User: A tyrosine stands out among the leucines at one side of this site on Myosin-3 from Helicobacter pylori. How does my 82-residue minibinder meet it?

Target, possibly a single domain: MEVRGCLNFEFVATTYSAMDLIAYVLSDSKYYLESLYNKASQELKDKKSDKGEKLAELFDLLFEYIKDKKFERLKEPSTYDSTCKSLYPEQNTSQKMQRVVLIGYTYDKKTPPYYTIVDMGS

Starting binder: SELAALRRRLSRPERRALARLILLRALAIIVLAADEDDSEEERRELEAIFDRYEREAREFAGIPEDEEFSPQINEIRRDLLQ

Backbone model:
């Protein structure tokens, strides 16, 4: 089998117990959270599937368990600002936001952030 | 082992929180690995991997087999891997 997606699947599938996975999770979350954010962001663009919304929910749950203080969740915005990115590139960011679909975050206070994704509507 | 010693030092709520994290991480990895073109057999393999991690997480946290451990995770898993 060609590697099914990524090294993490091979790592999970082949030899390690849940206890080995605990040690791995506690050591560094940066890579897999970025991968999940990117995948959720991509899937949220699909108007015919709710897979993106489910991935965003999973991301929110995982973020609650982060011990690394360098991860900081952005505040949920009330208006479109410089921390936001519209869900679809053609949307008018000057109009009222319809909803926040994925709250972004920073790692180690770096700019630009992993943007908060907002649906501006039609 | 070091992990067994860690288990003894953690409170029951801490063990349950860490077990939930195991499942969340396992689900994320499996969902990232899943392919829309996967055969039914390949999907069963992914489900079996998750079931193994759930069993180990329950053992770590002392959660009995007949107790529903994480209904929210199970709902997300069903929706993503159906």

Reply: That tyrosine, Y65, meets R20, L21 and L24 of the binder's second helix, which runs along a largely hydrophobic surface. Helix 3 lies near target Y16 and A18, and helix 4 near target K54 and E57. All structures and binding effects here are predictions, not measurements, and may be mistaken. Each mutant is compared with the template, meaning the best design so far.

User: Would I29P strengthen the binder's grip?

Reply: No, the predicted grip weakens. Binder I29 rests against target V12 from within helix 2, and the mutant has no reliable placement. Proline lacks the backbone NH that a helix uses for hydrogen bonding, so it probably distorts this one.

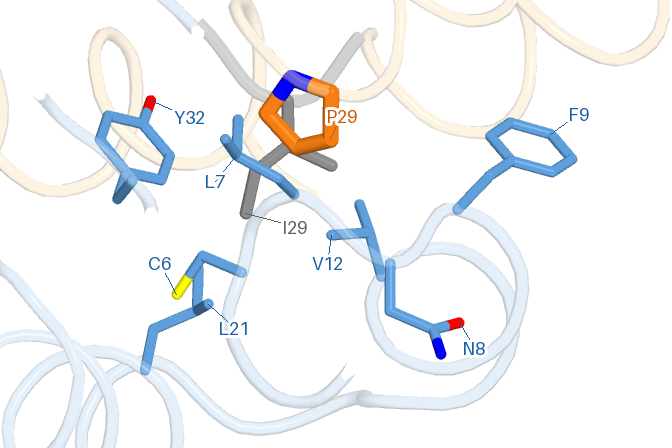
I29P near target F9, V12 and Y32, with the old side chain gray, the new one orange and target residues blue. In every panel, a dashed line is a polar contact in that particular model; a bond that most other predictions lack is treated as absent in the text.

User: Is the E56D mutant worse at binding than the template?

Reply: No, it is predicted to be equivalent, so the template stays. In helix 3, E56 touches target A18 and hydrogen-bonds to its backbone. The shorter aspartate loses that hold while binder I22 picks up target L21, suggesting the bond is dispensable here.

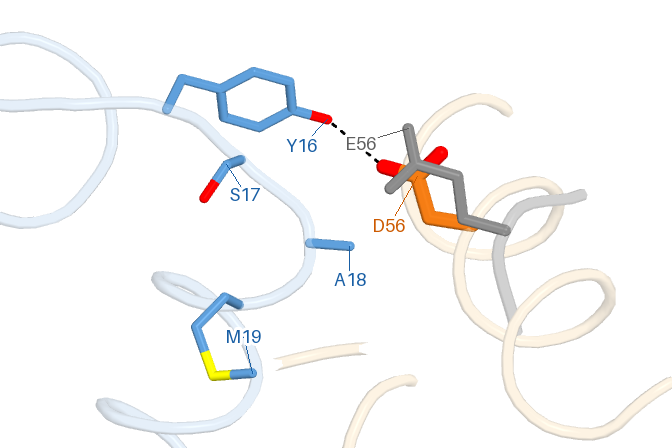
E56D beside target S17, A18 and M19.

User: Could L24P+A33M cost the binder some grip?

Reply: Yes, the modelled grip loosens. Binder L24 nestles among target L61, L62 and Y65, and binder A33 meets target F9. The mutant's position is uncertain. Another proline in helix 2 is a plausible cause, but the swaps aren't separated.

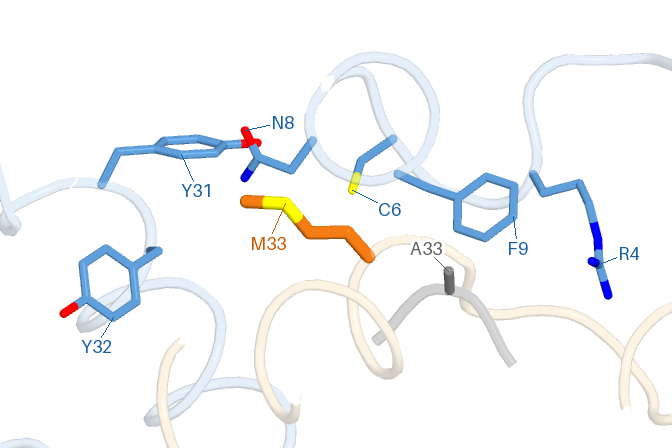
A33M near target F9, Y31 and Y32, with the mutant overlaid on the template's pose.

User: How would you tag Y53L+D79S: better, worse or tie?

Reply: Better, by prediction, and it becomes the template. At binder position 53, leucine keeps target L21 but gives up A18 and the tyrosine's hydrogen bonds to the V12 and Y16 backbone. In helix 4, serine still touches target K54, without aspartate's salt bridge. These losses don't explain the gain, and neither swap can claim it alone.

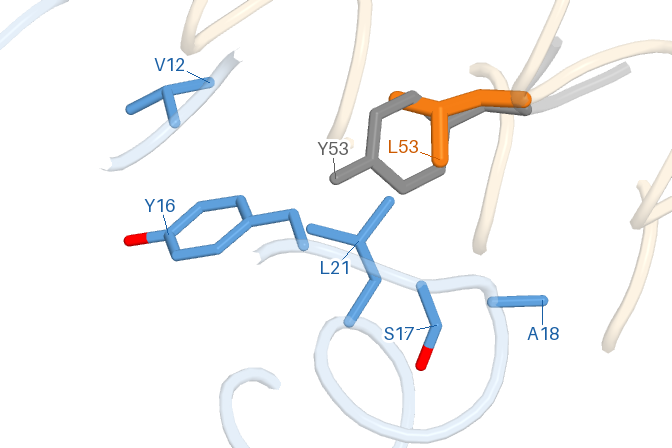
Y53L among target V12, Y16, A18 and L21.

User: I'm deciding whether to order L32D. Does it bind better or worse?

Reply: Far worse; predicted binding drops sharply. Binder L32, in helix 2, lies against target S35 and K39, and with aspartate no dependable arrangement emerges. Stripping water from a carboxylate may cost more than the nearby lysine repays.

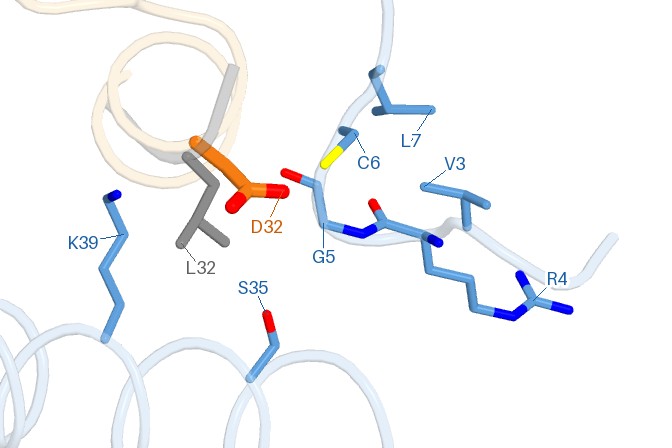
L32D near target L7, S35 and K39.

User: Would L24F+E56D disrupt binding?

Reply: Yes, severe disruption is predicted. In the template, L24 fits against target L61, L62 and Y65, and E56 bonds to target A18's backbone; the mutant can't be placed with confidence. Since E56D alone is tolerated in the starting design, crowding by phenylalanine is the likelier cause, though unproven.

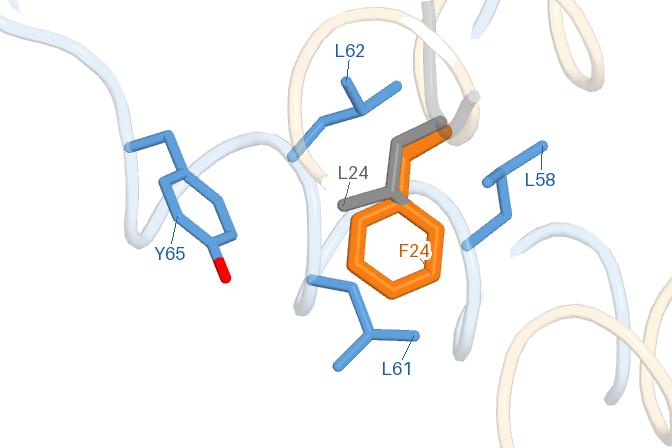
L24F among target L58, L61, L62 and Y65, with the mutant overlaid on the template's pose.

User: Would D35E+I49V tighten the grip?

Reply: No, computed binding stays roughly level. The binder's loop residue 35 no longer sits near the like charge of target E2, while shortening residue 49 loses target A13. The binder shifts, its L6 reaching target I22 and its L32 leaving target K39. Gains and losses may cancel.

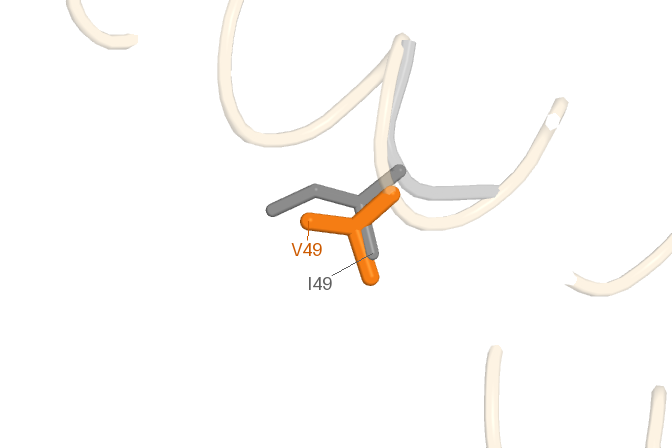
I49V with the template overlaid on the new pose and no target residue near enough to draw.

User: Is E42V worse than the template?

Reply: No, it comes out equivalent in the prediction. Valine removes a salt bridge between helix 3 and target R4. The binder resettles and its D35 pairs with target K39, perhaps compensating.

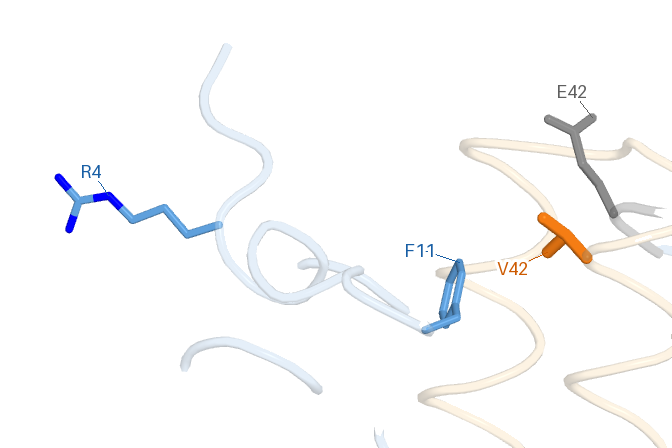
E42V near target R4 and F11.

User: Could A17I+L80I loosen the hold?

Reply: Yes, a looser hold is expected. Isoleucine at binder position 17 leans on target Y65, which alanine only grazes. At 80, leucine reaches target K51, K54 and L55, whereas isoleucine keeps just K54. The binder also moves, and its Q72 loses a hydrogen bond to target E57. Helix 4 may be less well seated, through either swap.

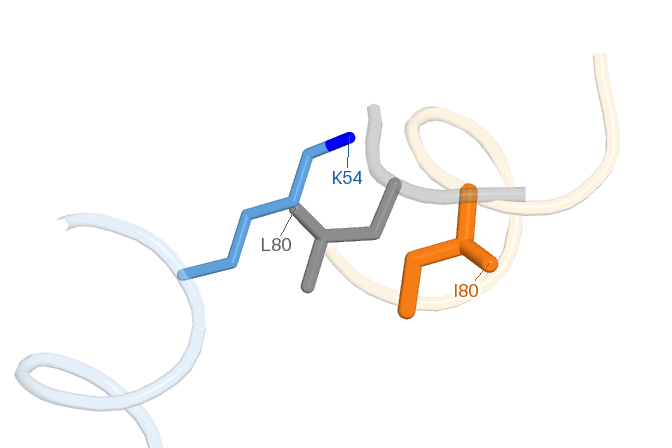
L80I beside target K54, with the template overlaid on the new pose.

User: Better, worse or tie for L32Y?

Reply: Worse, by a large predicted margin. Leucine's fit against target S35 and K39 gives way to a complex with no trustworthy geometry. Tyrosine's long ring and polar tip may be too much for this space.

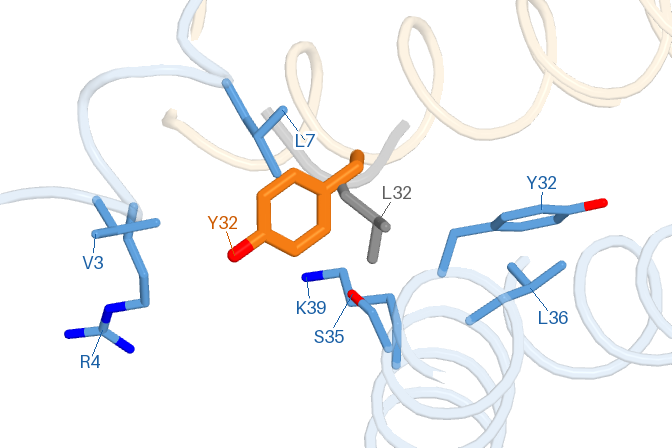
Binder swap L32Y near target Y32, S35, L36 and K39.

User: Before I order R25L, does it bind better or worse?

Reply: Far better in the prediction, making it the new template. Binder R25, in helix 2, lies against target V25 and Y32. Leucine keeps V25 and trades Y32 for target I22, L26 and L62. That hydrophobic patch probably welcomes a compact nonpolar side chain and spares the binder the cost of partly burying a charge.

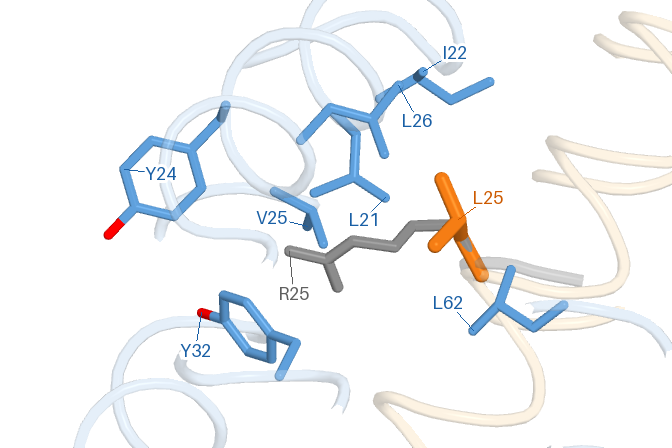
R25L among target I22, V25, L26, Y32 and L62.

User: Would L24A+L32D disrupt binding?

Reply: Yes, modelled binding suffers badly. Alanine at 24 keeps target Y65 but exchanges L61 for L62. Aspartate at 32 forms a salt bridge with target K39 and a backbone hydrogen bond to K51, yet approaches the negative E43. The binder shifts, pulling its L25 off target I22 and L62. The new polar contacts apparently can't replace the original nonpolar fit.

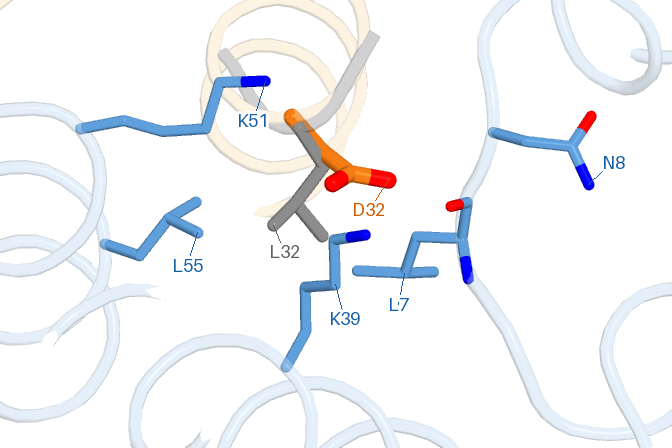
L32D near target K39, K51 and L55, with the template overlaid on the new pose.

User: Is L18N+L32F a poorer binder than the template?

Reply: Yes, it is predicted to be much poorer. Asparagine at 18 drops leucine's contact with target M19, and phenylalanine at 32 touches target S35 and L36 instead of S35 and K39. Helix 4 also loses some packing against target L58 and K54. Polarity at 18 and bulk at 32 could both contribute.

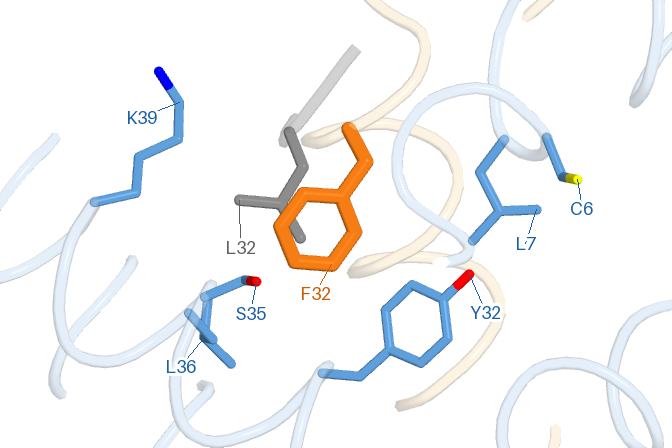
L32F beside target S35, L36 and K39.

User: Could R20P+L32V cost some grip?

Reply: No, the computed grip is about as before, and the template stays. Proline removes arginine's packing and hydrogen bond with target Y65, while valine settles against target Y31, Y32, S35 and L36. A small aliphatic residue seems acceptable at 32. The contacts don't explain why helix 2 tolerates this proline.

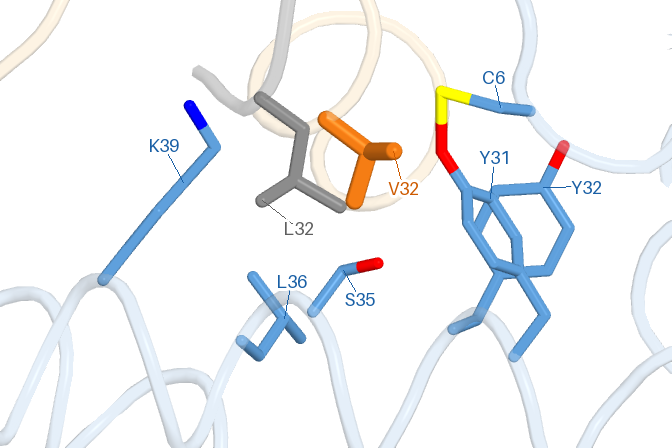
L32V among target Y31, Y32, S35 and L36.

User: Which tag fits L3M+L53Y: better, worse or tie?

Reply: Better, as modelled, and both swaps join the template. Methionine in helix 1 touches target M19, as leucine does. At 53, leucine in this context meets only target A18; the restored tyrosine spreads over Y16, S17, A18 and L21 and hydrogen-bonds to Y16's backbone. That broader fit may help, but methionine's share is unknown, and the earlier pair containing Y53L is also favored.

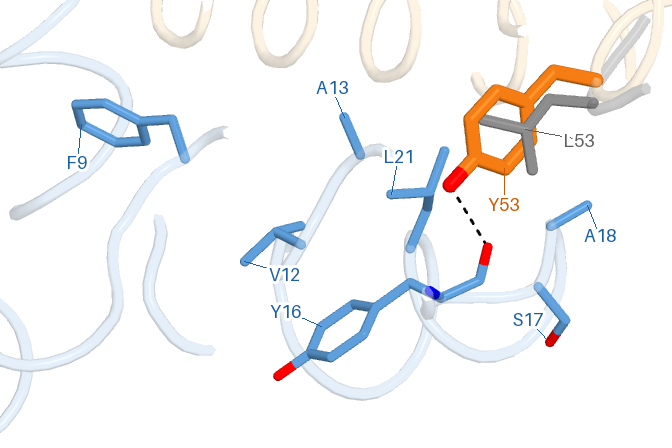
L53Y beside target Y16, S17, A18 and L21.

User: I'm considering ordering L6A. Is it better or worse?

Reply: Neither; expected binding is about the same. Binder L6, in helix 1, only brushes target M19, so there is probably little to lose. Alanine makes no lasting contact, and binder F60 now meets that methionine.

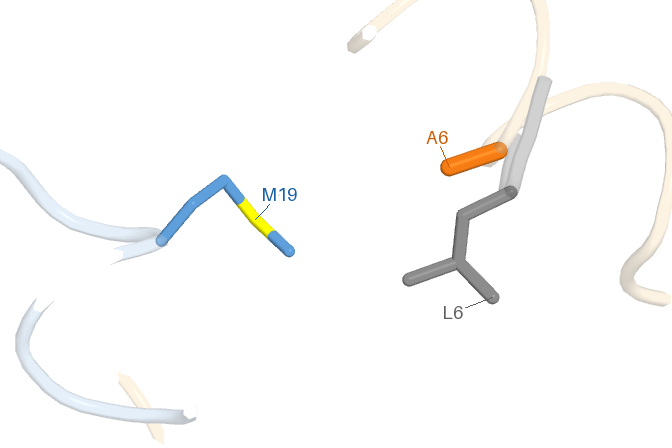
L6A near target M19.

User: Would A26M+V31W interfere with binding?

Reply: Yes, heavily, according to the prediction. Binder residue 26 skims target L21 before and after, while tryptophan at 31 adds target K51 to valine's L55 contact. The binder is displaced, and its I29 leaves target A13, V25 and Y32, gaining F9. Extra bulk on helix 2 may lever it out of position.

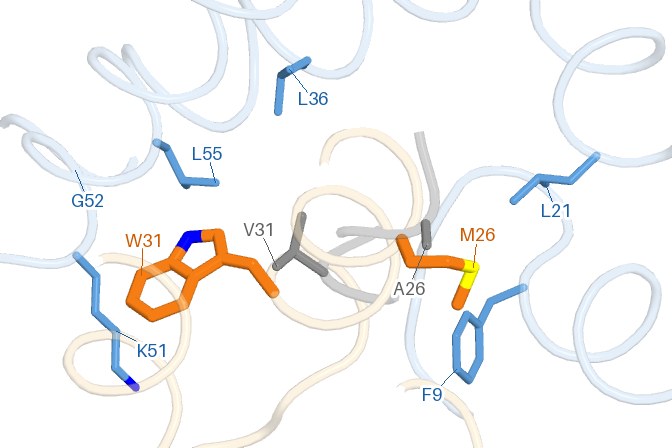
V31W and A26M near target L21, K51 and L55.

User: Would A26W+Y53L strengthen the grip?

Reply: No, it is predicted to weaken it. Tryptophan reaches target F9 and V25, where alanine hardly meets the target at all. Leucine at 53 retains only target L21, losing the Y16 backbone bond. The binder shifts, and its L18 and L25 lose target I22 and L21 respectively. Either swap could be responsible.

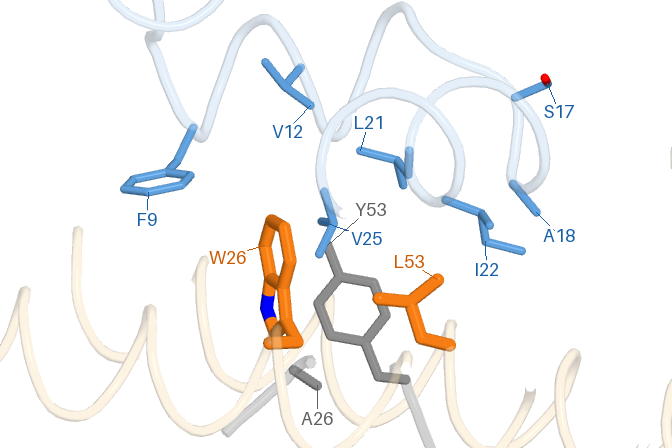
Y53L and A26W near target F9, A18, L21 and V25.

User: Is I22V+D38W worse at binding than the template?

Reply: Yes, computed binding is worse. Valine preserves the contacts with target A18 and I22, but tryptophan abolishes the binder loop's salt bridge to target K51 and finds no stable partner. Binder I29 also trades target V12 and A13 for F9. The lost charge pair is a plausible cause, though it isn't isolated.

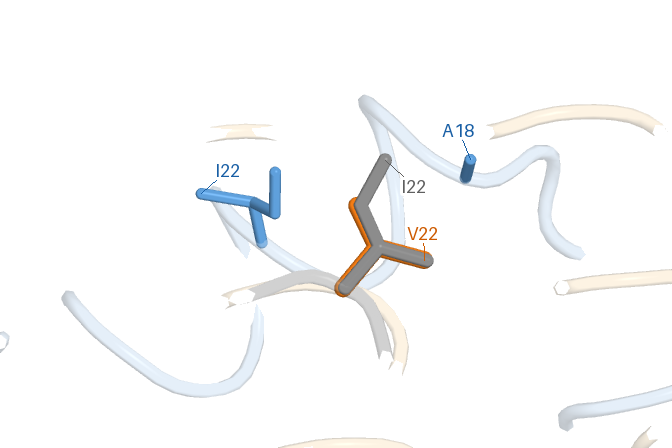
Binder swap I22V beside target A18 and I22.

User: Which design comes out best overall?

Reply: The template carrying L3M+R25L+D79S, with position 53 back to tyrosine. It is predicted to bind far better than the start, with a confidently modelled interface.

Its sequence: SEMAALRRRLSRPERRALARLILLLALAIIVLAADEDDSEEERRELEAIFDRYEREAREFAGIPEDEEFSPQINEIRRSLLQ

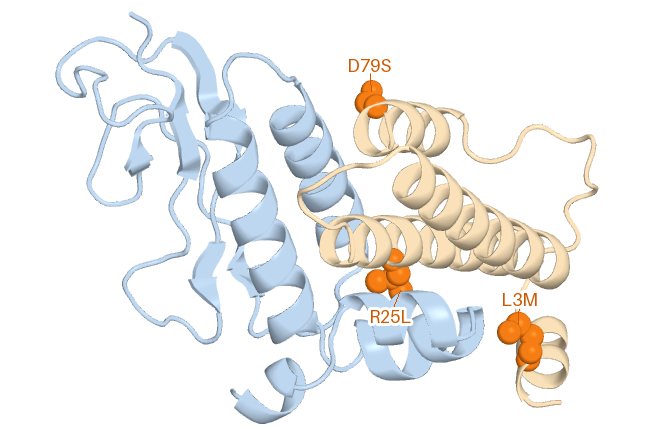
The final complex, with the target pale blue, the binder pale orange and the side chains changed by L3M+R25L+D79S as orange spheres.

User: So what does this target want from a binder?

Reply: The predictions favor moderately sized aliphatic side chains along helix 2. The clearest case is leucine replacing arginine at 25, which ends up against target L21, I22 and L62. Around it, binder L24 covers target L61, L62 and Y65, binder I29 spans target V12, A13, V25 and Y32, and binder V31 meets target L55. Position 32 suits leucine and appears to accept valine.

Polar contacts border that core. Binder Y53 combines ring packing with a hydrogen bond to target Y16's backbone, binder D38 pairs with target K51, and binder Q72 bonds to target E57, with binder L80 packing nearby on target K51, K54 and L55. Their individual worth is unresolved, as is that of binder M3 and S79. Binder positions 6, 42 and 56 each tolerate a swap.

The predictions argue against aspartate or tyrosine at 32 and proline at 29. Paired swaps also suggest caution about phenylalanine at 32, replacing L24, adding bulk at 26 or 31, making 18 polar or removing the charge at 38. They favor a snug nonpolar fit along helix 2, without large rings that may push it out of place.